# Nanobody swaps against a Streptomycetaceae SCO5918 family protein

A phenylalanine on a beta strand marks this site on the target, an SCO5918 family protein from Streptomycetaceae. The site also takes in helical surface and a polar loop.

Target sequence: MRCVIAGVAFDLTKDGVVAAMKGVKAEPATGVYVIVGRGHYPVKQVGEVVTGQDRRDFTATEVARAMTRLGFTVRDAAAEAAARELTPLEAASAMLGTPMSA

Starting nanobody: EVQLLESGGGEVQPGGSLRLSCAASGFTFSTYRMSWYRQAPGKQREWVSTILKSGIAAYAESVKGRFTISRDNAKNTLYLQMSSLRAEDTAVYYCAATDERLLRVNITDPSAYDYWGQGTLVTVKP

Here is the predicted structure of the unmutated complex.
Amino acid sequence: MRCVIAGVAFDLTKDGVVAAMKGVKAEPATGVYVIVGRGHYPVKQVGEVVTGQDRRDFTATEVARAMTRLGFTVRDAAAEAAARELTPLEAASAMLGTPMSA
Amino acid sequence: EVQLLESGGGEVQPGGSLRLSCAASGFTFSTYRMSWYRQAPGKQREWVSTILKSGIAAYAESVKGRFTISRDNAKNTLYLQMSSLRAEDTAVYYCAATDERLLRVNITDPSAYDYWGQGTLVTVKP
């Protein structure tokens, strides 16, 4: 599948990305990350490994879009952390005027 | 001593096909990023295609869909299968290599590559 990252067209496949990430230790995932096998890899790390380009040369959005199109699960660790601080019940309680501490 | 030796160049008609080879020695081929570049008379060297050690490939827009880069790590050989050739593809084609473990990451910048072949001429008749 054609994926343009940093203005360069890469021929990416799901199997090719899995193979490229084999043996790669995940950096801490504090933002958008990709689940590859058992690993949770920051999207910028995946971009560096699969394209061989400096992470300053591409955006997280370009890589996340490419990974989603290939069928990988893409998550946002910061959004997940924020959601834990206000569960649906806790958010509903706050809207009903009940104070909540996080 | 590192050596890269291109072969397979020649003269073809428009719409024709050629397969270029680059025989490599003097380094661990399977761990290197490999690229093809080309230089037409009077022009700057132009990036054509890159294949990473993982086998992931990238192509210049002008050759996408017509050229296929591949590697055979058992034979220490890089290939470029060219099809649907056009007059604008006429150039000297160069094989280039760099250790992918280095932090230089711009795959289209020729300064990212440590080793270069001598080139093989491809001529597509007008």

All structures and outcomes here are computed, and no experiment backs the predicted interface quality. Numbering is sequential along each chain, without an antibody scheme.

At the start, the binder's CDR2 pairs backbone to backbone with the strand carrying target Phe10. CDR3 reaches Phe10 and the target's Gly52–Gln53 loop, while framework Glu61 forms a salt bridge with target Arg2. Every swap is in the binder.

## Design 1: A57T, A58G, L103V

In CDR2, Ala57 shares a backbone hydrogen bond with target Asp11, and Ala58 rests against target Phe10. Leu103 in CDR3 has no regular partner. The design ranks far worse. No reliable complex emerges, and the swaps' effects cannot be separated.

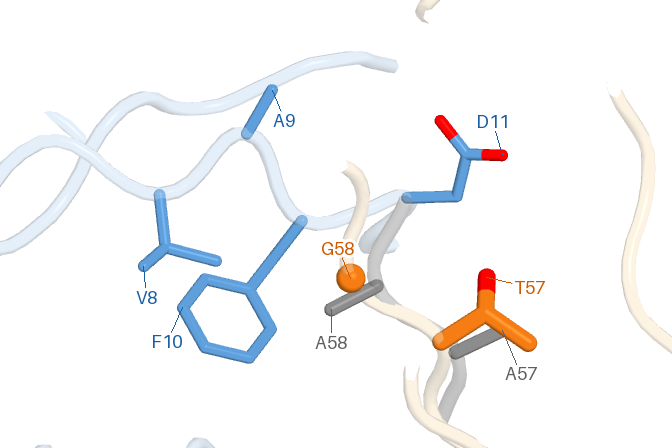
A57T and A58G near target Phe10 and Asp11, with old side chains gray, new ones orange and target residues blue. In every panel, a dashed line is a polar contact in that particular model; only those that persist from model to model count as bonds in the text.

## Design 2: V105G

Val105 in CDR3 only grazes target Gly52 and Gln53. With glycine, predicted affinity increases, making this the best design so far. Gly105 lightly meets target Gln53, Asp54 and Asp57. Binder Leu103 now contacts target Gly52, and binder Ile107 gains a backbone hydrogen bond to target Gln53. Glycine's flexibility may let the loop settle closer.

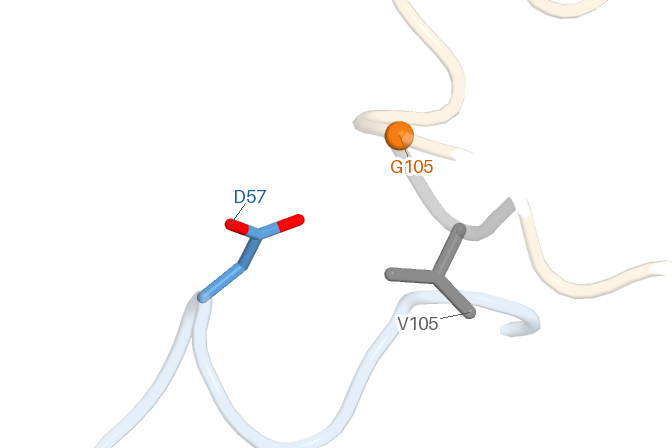
V105G near target Asp57, with the old binder overlaid on the new pose.

## Design 3: A57W, A58Y, L103H

Aromatic rings replace Ala57 and Ala58, which meet target Asp11 and Phe10, and Leu103, which lies against target Glu48 and Gly52. The combination is expected to hurt badly. The binder has no dependable placement, possibly because the paired strands become crowded.

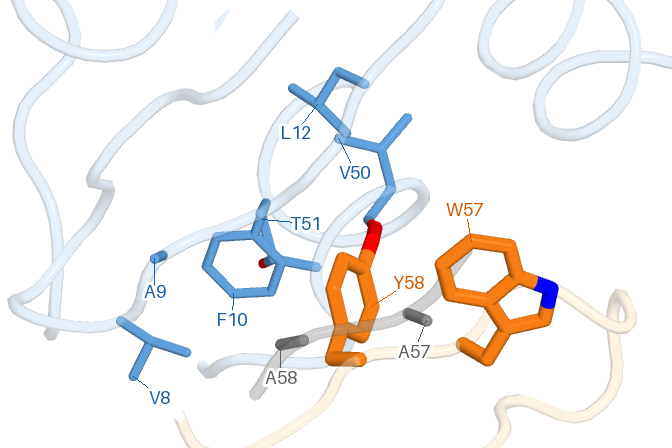
A57W and A58Y near target Phe10, Leu12 and Val50.

## Design 4: T108W

Thr108 in CDR3 brushes target Val8. With tryptophan, the modelled interaction gets weaker. The ring makes fuller contact with Val8, and binder Ile56 gains target Gly16, so the contacts do not explain the decline.

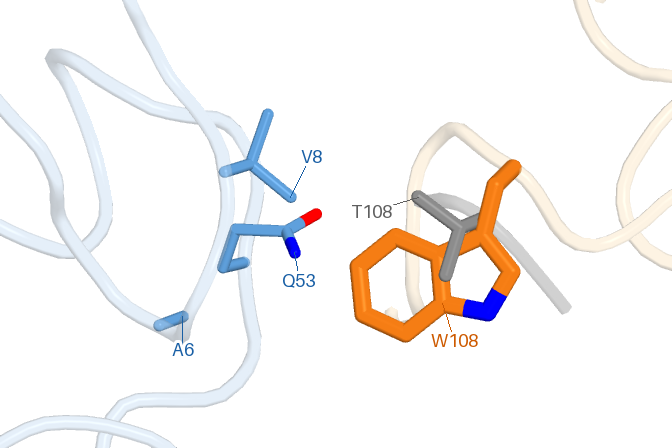
T108W beside target Ala6, Val8 and Gln53.

## Design 5: I107S

Ile107 in CDR3 sits against target Phe10 and Gln53, its backbone hydrogen-bonded to the latter. Predicted affinity decreases. Serine keeps that bond and adds another to Gln53 but loses Phe10, suggesting that a polar contact cannot replace hydrophobic cover of the ring.

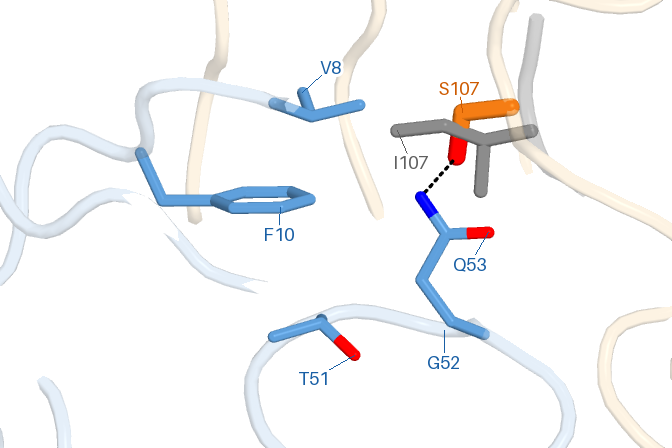
I107S near target Phe10 and Gln53.

## Design 6: A58Y

Ala58, whose methyl group meets target Phe10, becomes tyrosine on its own. The design ranks far worse, with no trustworthy binding arrangement. There is probably no room for a ring here, which could also suffice to explain design 3.

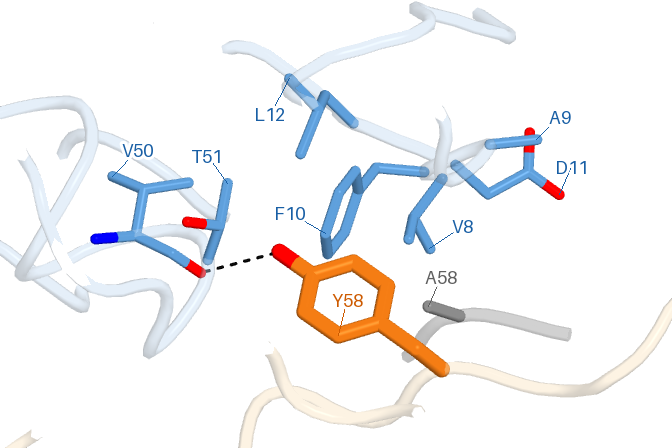
A58Y among target Val8, Phe10 and Thr51.

## Design 7: R33Q, L52T, S54Y

Arg33 in CDR1 hydrogen-bonds to the backbone of target Gly52. In CDR2, Leu52 contacts target Thr51 and Gly52, and Ser54 contacts target Ala20. The modelled interface deteriorates sharply. Gln33 and Thr52 only skim the target, while Tyr54 keeps Ala20. The shorter side chains at 33 and 52 may lack reach, though no swap is isolated.

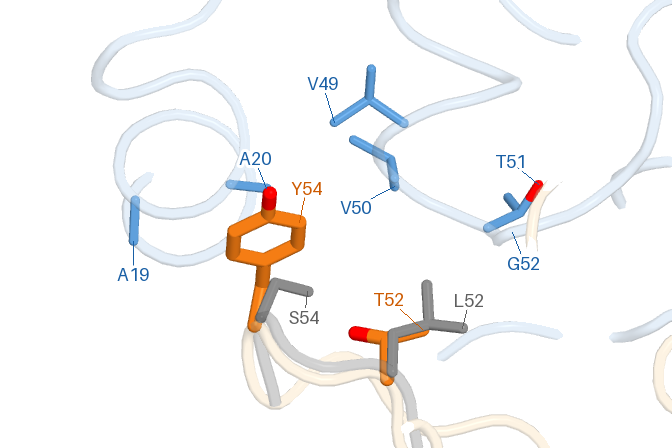
L52T and S54Y near target Ala20, Val50 and Thr51.

## Design 8: T108N

Thr108, in light contact with target Val8, becomes asparagine. The modelled interface improves, and T108N joins V105G in the best design so far. Asn108 itself only grazes target Val8 and Gln53, but binder Asn106 gains hydrogen bonds to target Asp57 and the Asp54 backbone. The benefit seems indirect, a loop adjustment that outweighs losses including binder Ala57's bond to target Asp11.

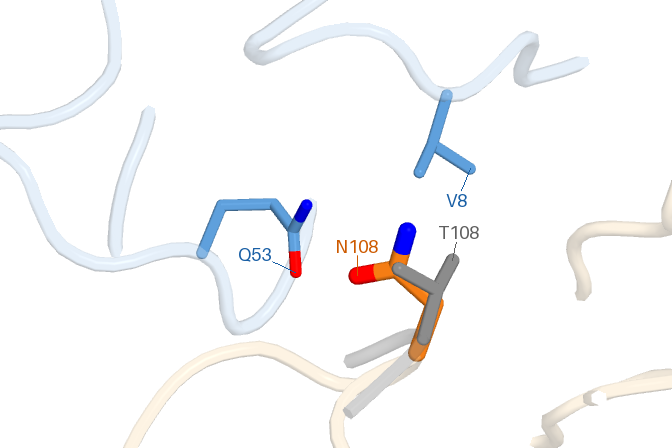
T108N beside target Val8 and Gln53.

## Design 9: I107M

Ile107 now contacts target Phe10 and Gly52 and keeps its backbone bond to Gln53. With methionine, predicted affinity decreases greatly. Met107 reaches target Val8, Phe10 and Gln53, but binder Asn106 loses its bonds to target Asp54 and Asp57. The longer side chain may displace its neighbour.

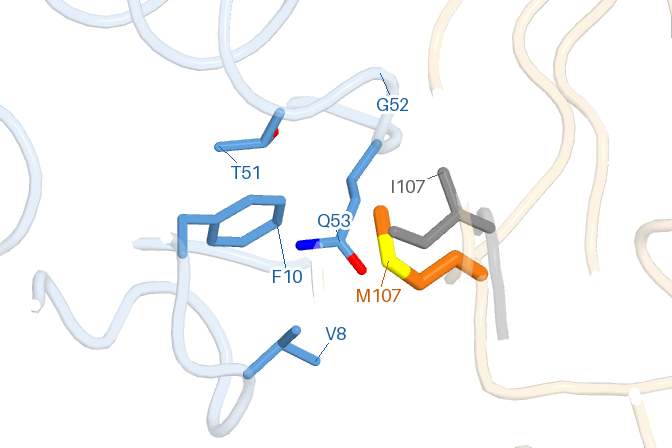
I107M near target Val8, Phe10 and Gln53.

## Design 10: R33H, S54F, A58G

Arg33 bonds to the backbone of target Gly52, while Ser54 and Ala58 touch target Ala20 and Phe10. The modelled interaction gets much weaker. His33 disengages, Phe54 covers target Ala19 and Ala20, and Gly58 skims the strand. Binder Ala57 and Tyr59 regain their backbone pairing, but Glu61 loses its salt bridge to target Arg2. The lost polar contacts may matter, although no single swap can be blamed.

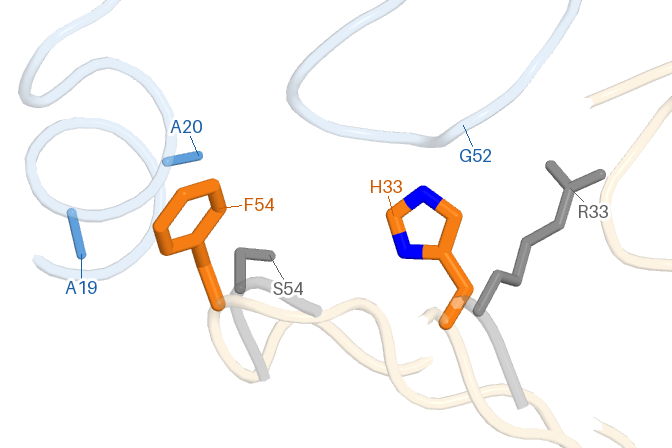
R33H and S54F with target Ala19, Ala20 and Gly52.

## Design 11: L103T

Leu103 by now only brushes target Glu48. With threonine, predicted affinity is essentially unchanged, and the swap is not kept. Thr103 has no lasting contact, so this position appears to contribute little. Binder Glu61's salt bridge also disappears, without evident cost.

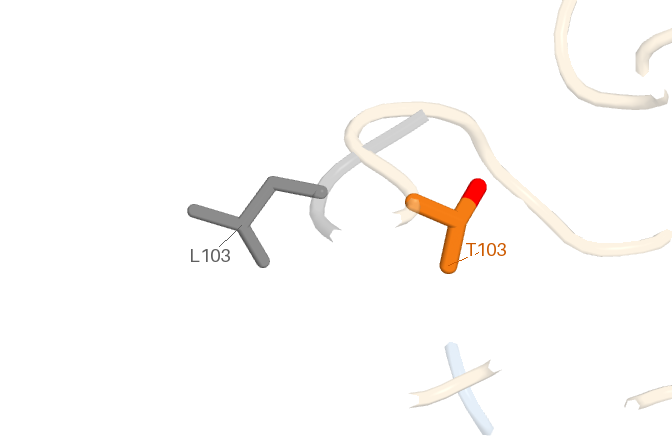
L103T, with the old binder overlaid on the new pose and no target residue close enough to draw.

## Design 12: I56P

Ile56 in CDR2 nestles against target Leu12 and Val50. Proline is expected to hurt severely. No convincing complex forms, perhaps because proline offers less hydrophobic reach and constrains the backbone beside the paired strand.

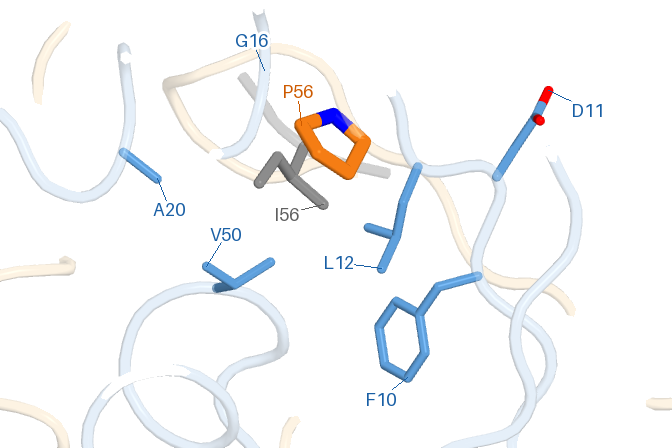
I56P near target Phe10, Leu12 and Val50.

## Design 13: I107T

Ile107, against target Phe10 and Gly52, becomes threonine, which is similarly branched but smaller and polar. The design ranks worse. Thr107 retains Phe10 and adds a hydrogen bond to target Gln53, but loses Gly52. As with serine, the new bond apparently cannot compensate for less nonpolar surface.

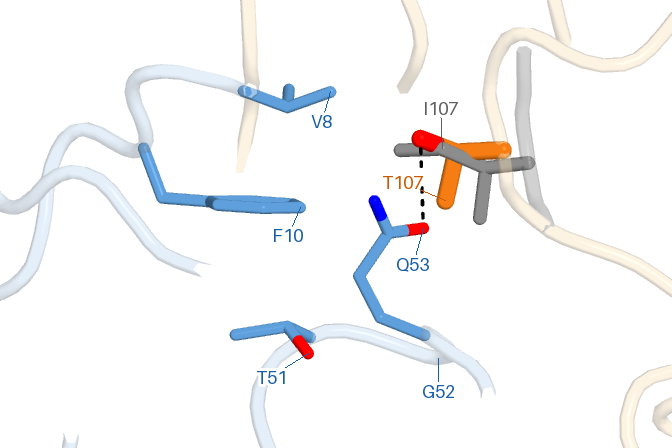
I107T beside target Phe10, Gly52 and Gln53.

## Design 14: N106S

Asn106 in CDR3 leans on target Gln53 and hydrogen-bonds to Asp57 and the Asp54 backbone. The modelled interface deteriorates. Serine makes only glancing contact with Gln53 and Asp57 and is probably too short for those bonds. Added packing by binder Leu103 and Ile107 does not make up the difference.

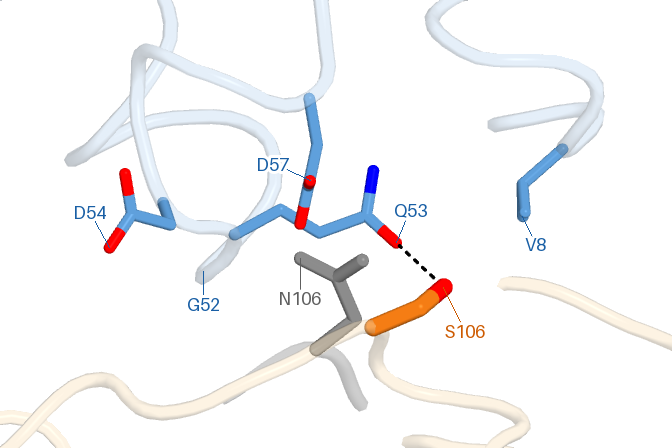
N106S near target Gln53, Asp54 and Asp57.

## Design 15: A58W, N106H, I107T

Ala58 and Ile107 both meet target Phe10, and Asn106 bonds to target Asp54 and Asp57. Together the swaps rank far worse, leaving the binder's placement uncertain. I107T is already unfavorable alone, and tryptophan may crowd position 58, but their shares are unknown.

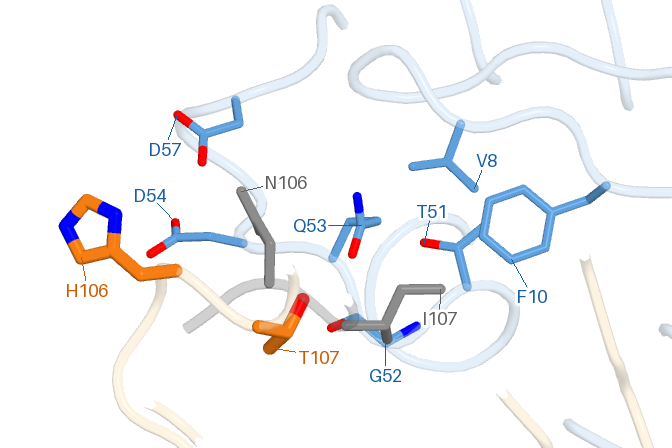
N106H and I107T overlaid on the earlier pose, near target Phe10, Gln53 and Asp57.

## Design 16: I56K

Lysine replaces Ile56 opposite target Leu12 and Val50. Predicted affinity decreases steeply, and the complex cannot be modelled reliably. Burying a charge against this nonpolar patch is probably costly.

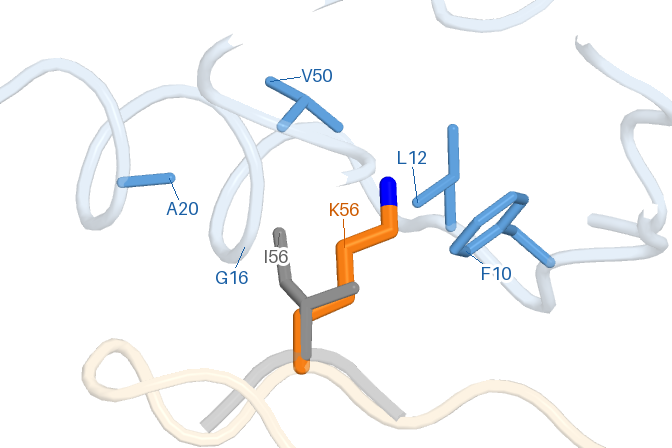
I56K overlaid on the earlier pose, near target Leu12 and Val50.

## Design 17: A58G, L102T, L103T

Ala58 rests on target Phe10. In CDR3, Leu102 has no regular partner and Leu103 grazes target Glu48. The modelled interaction gets stronger, and all three swaps are kept. Neither threonine holds a contact, and Gly58 lightly meets target Val8, Ala9 and Phe10. Binder Ala57 and Tyr59 regain backbone bonds to target Asp11 and Ala9, and binder Lys64 meets target Arg2, while Arg33 loses its bond.

Glycine may let the strands approach more closely. However, the same pairing accompanies a poor result in design 10, and A58G is never tried alone, so the credit belongs to the combination.

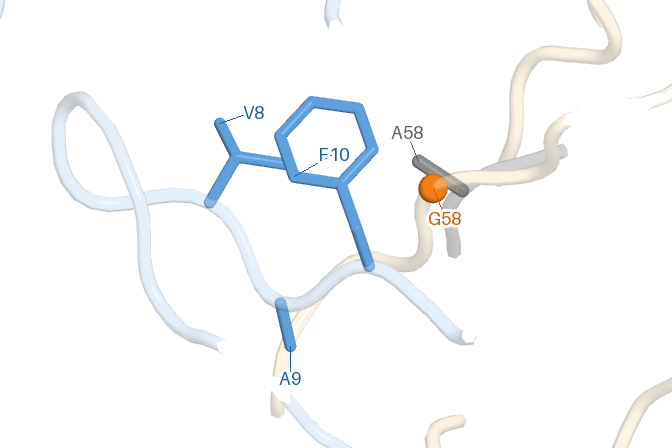
A58G beside target Val8, Ala9 and Phe10.

## The combined swaps: A58G, L102T, L103T, V105G, T108N

Design 17 is the overall best. It ranks far better than the start, and its interface is predicted with confidence.

Final nanobody: EVQLLESGGGEVQPGGSLRLSCAASGFTFSTYRMSWYRQAPGKQREWVSTILKSGIAGYAESVKGRFTISRDNAKNTLYLQMSSLRAEDTAVYYCAATDERTTRGNINDPSAYDYWGQGTLVTVKP

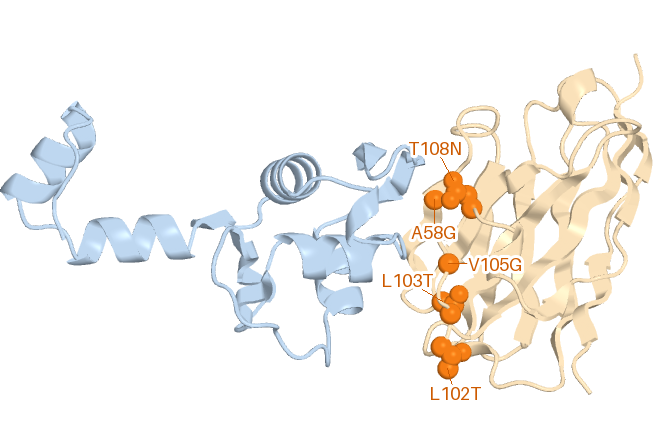
The whole final complex, with the target pale blue, the binder pale orange and side chains that differ from the start as orange spheres.

## What this target wants from a binder

The predictions favor a CDR2 that pairs with the target strand, with binder Ala57 and Tyr59 bonding through their backbones to target Asp11 and Ala9. They favor a tiny residue at binder position 58, alanine or, in the final combination, glycine. Position 56 does best with hydrophobic isoleucine against target Leu12 and Val50. Binder Leu52 and Ser54 and framework Trp47, Glu61 and Lys64 add contacts whose individual worth is untested.

In CDR3, the predictions favor isoleucine at 107 against target Phe10, and the amide of Asn106 reaching target Asp54 and Asp57. Gly105 and Asn108 seem to help by positioning those neighbours, while 102 and 103 tolerate threonine.

The predictions argue against aromatic bulk at 58 or 108, proline or lysine at 56, shortening 106 to serine, and a more polar or longer side chain at 107.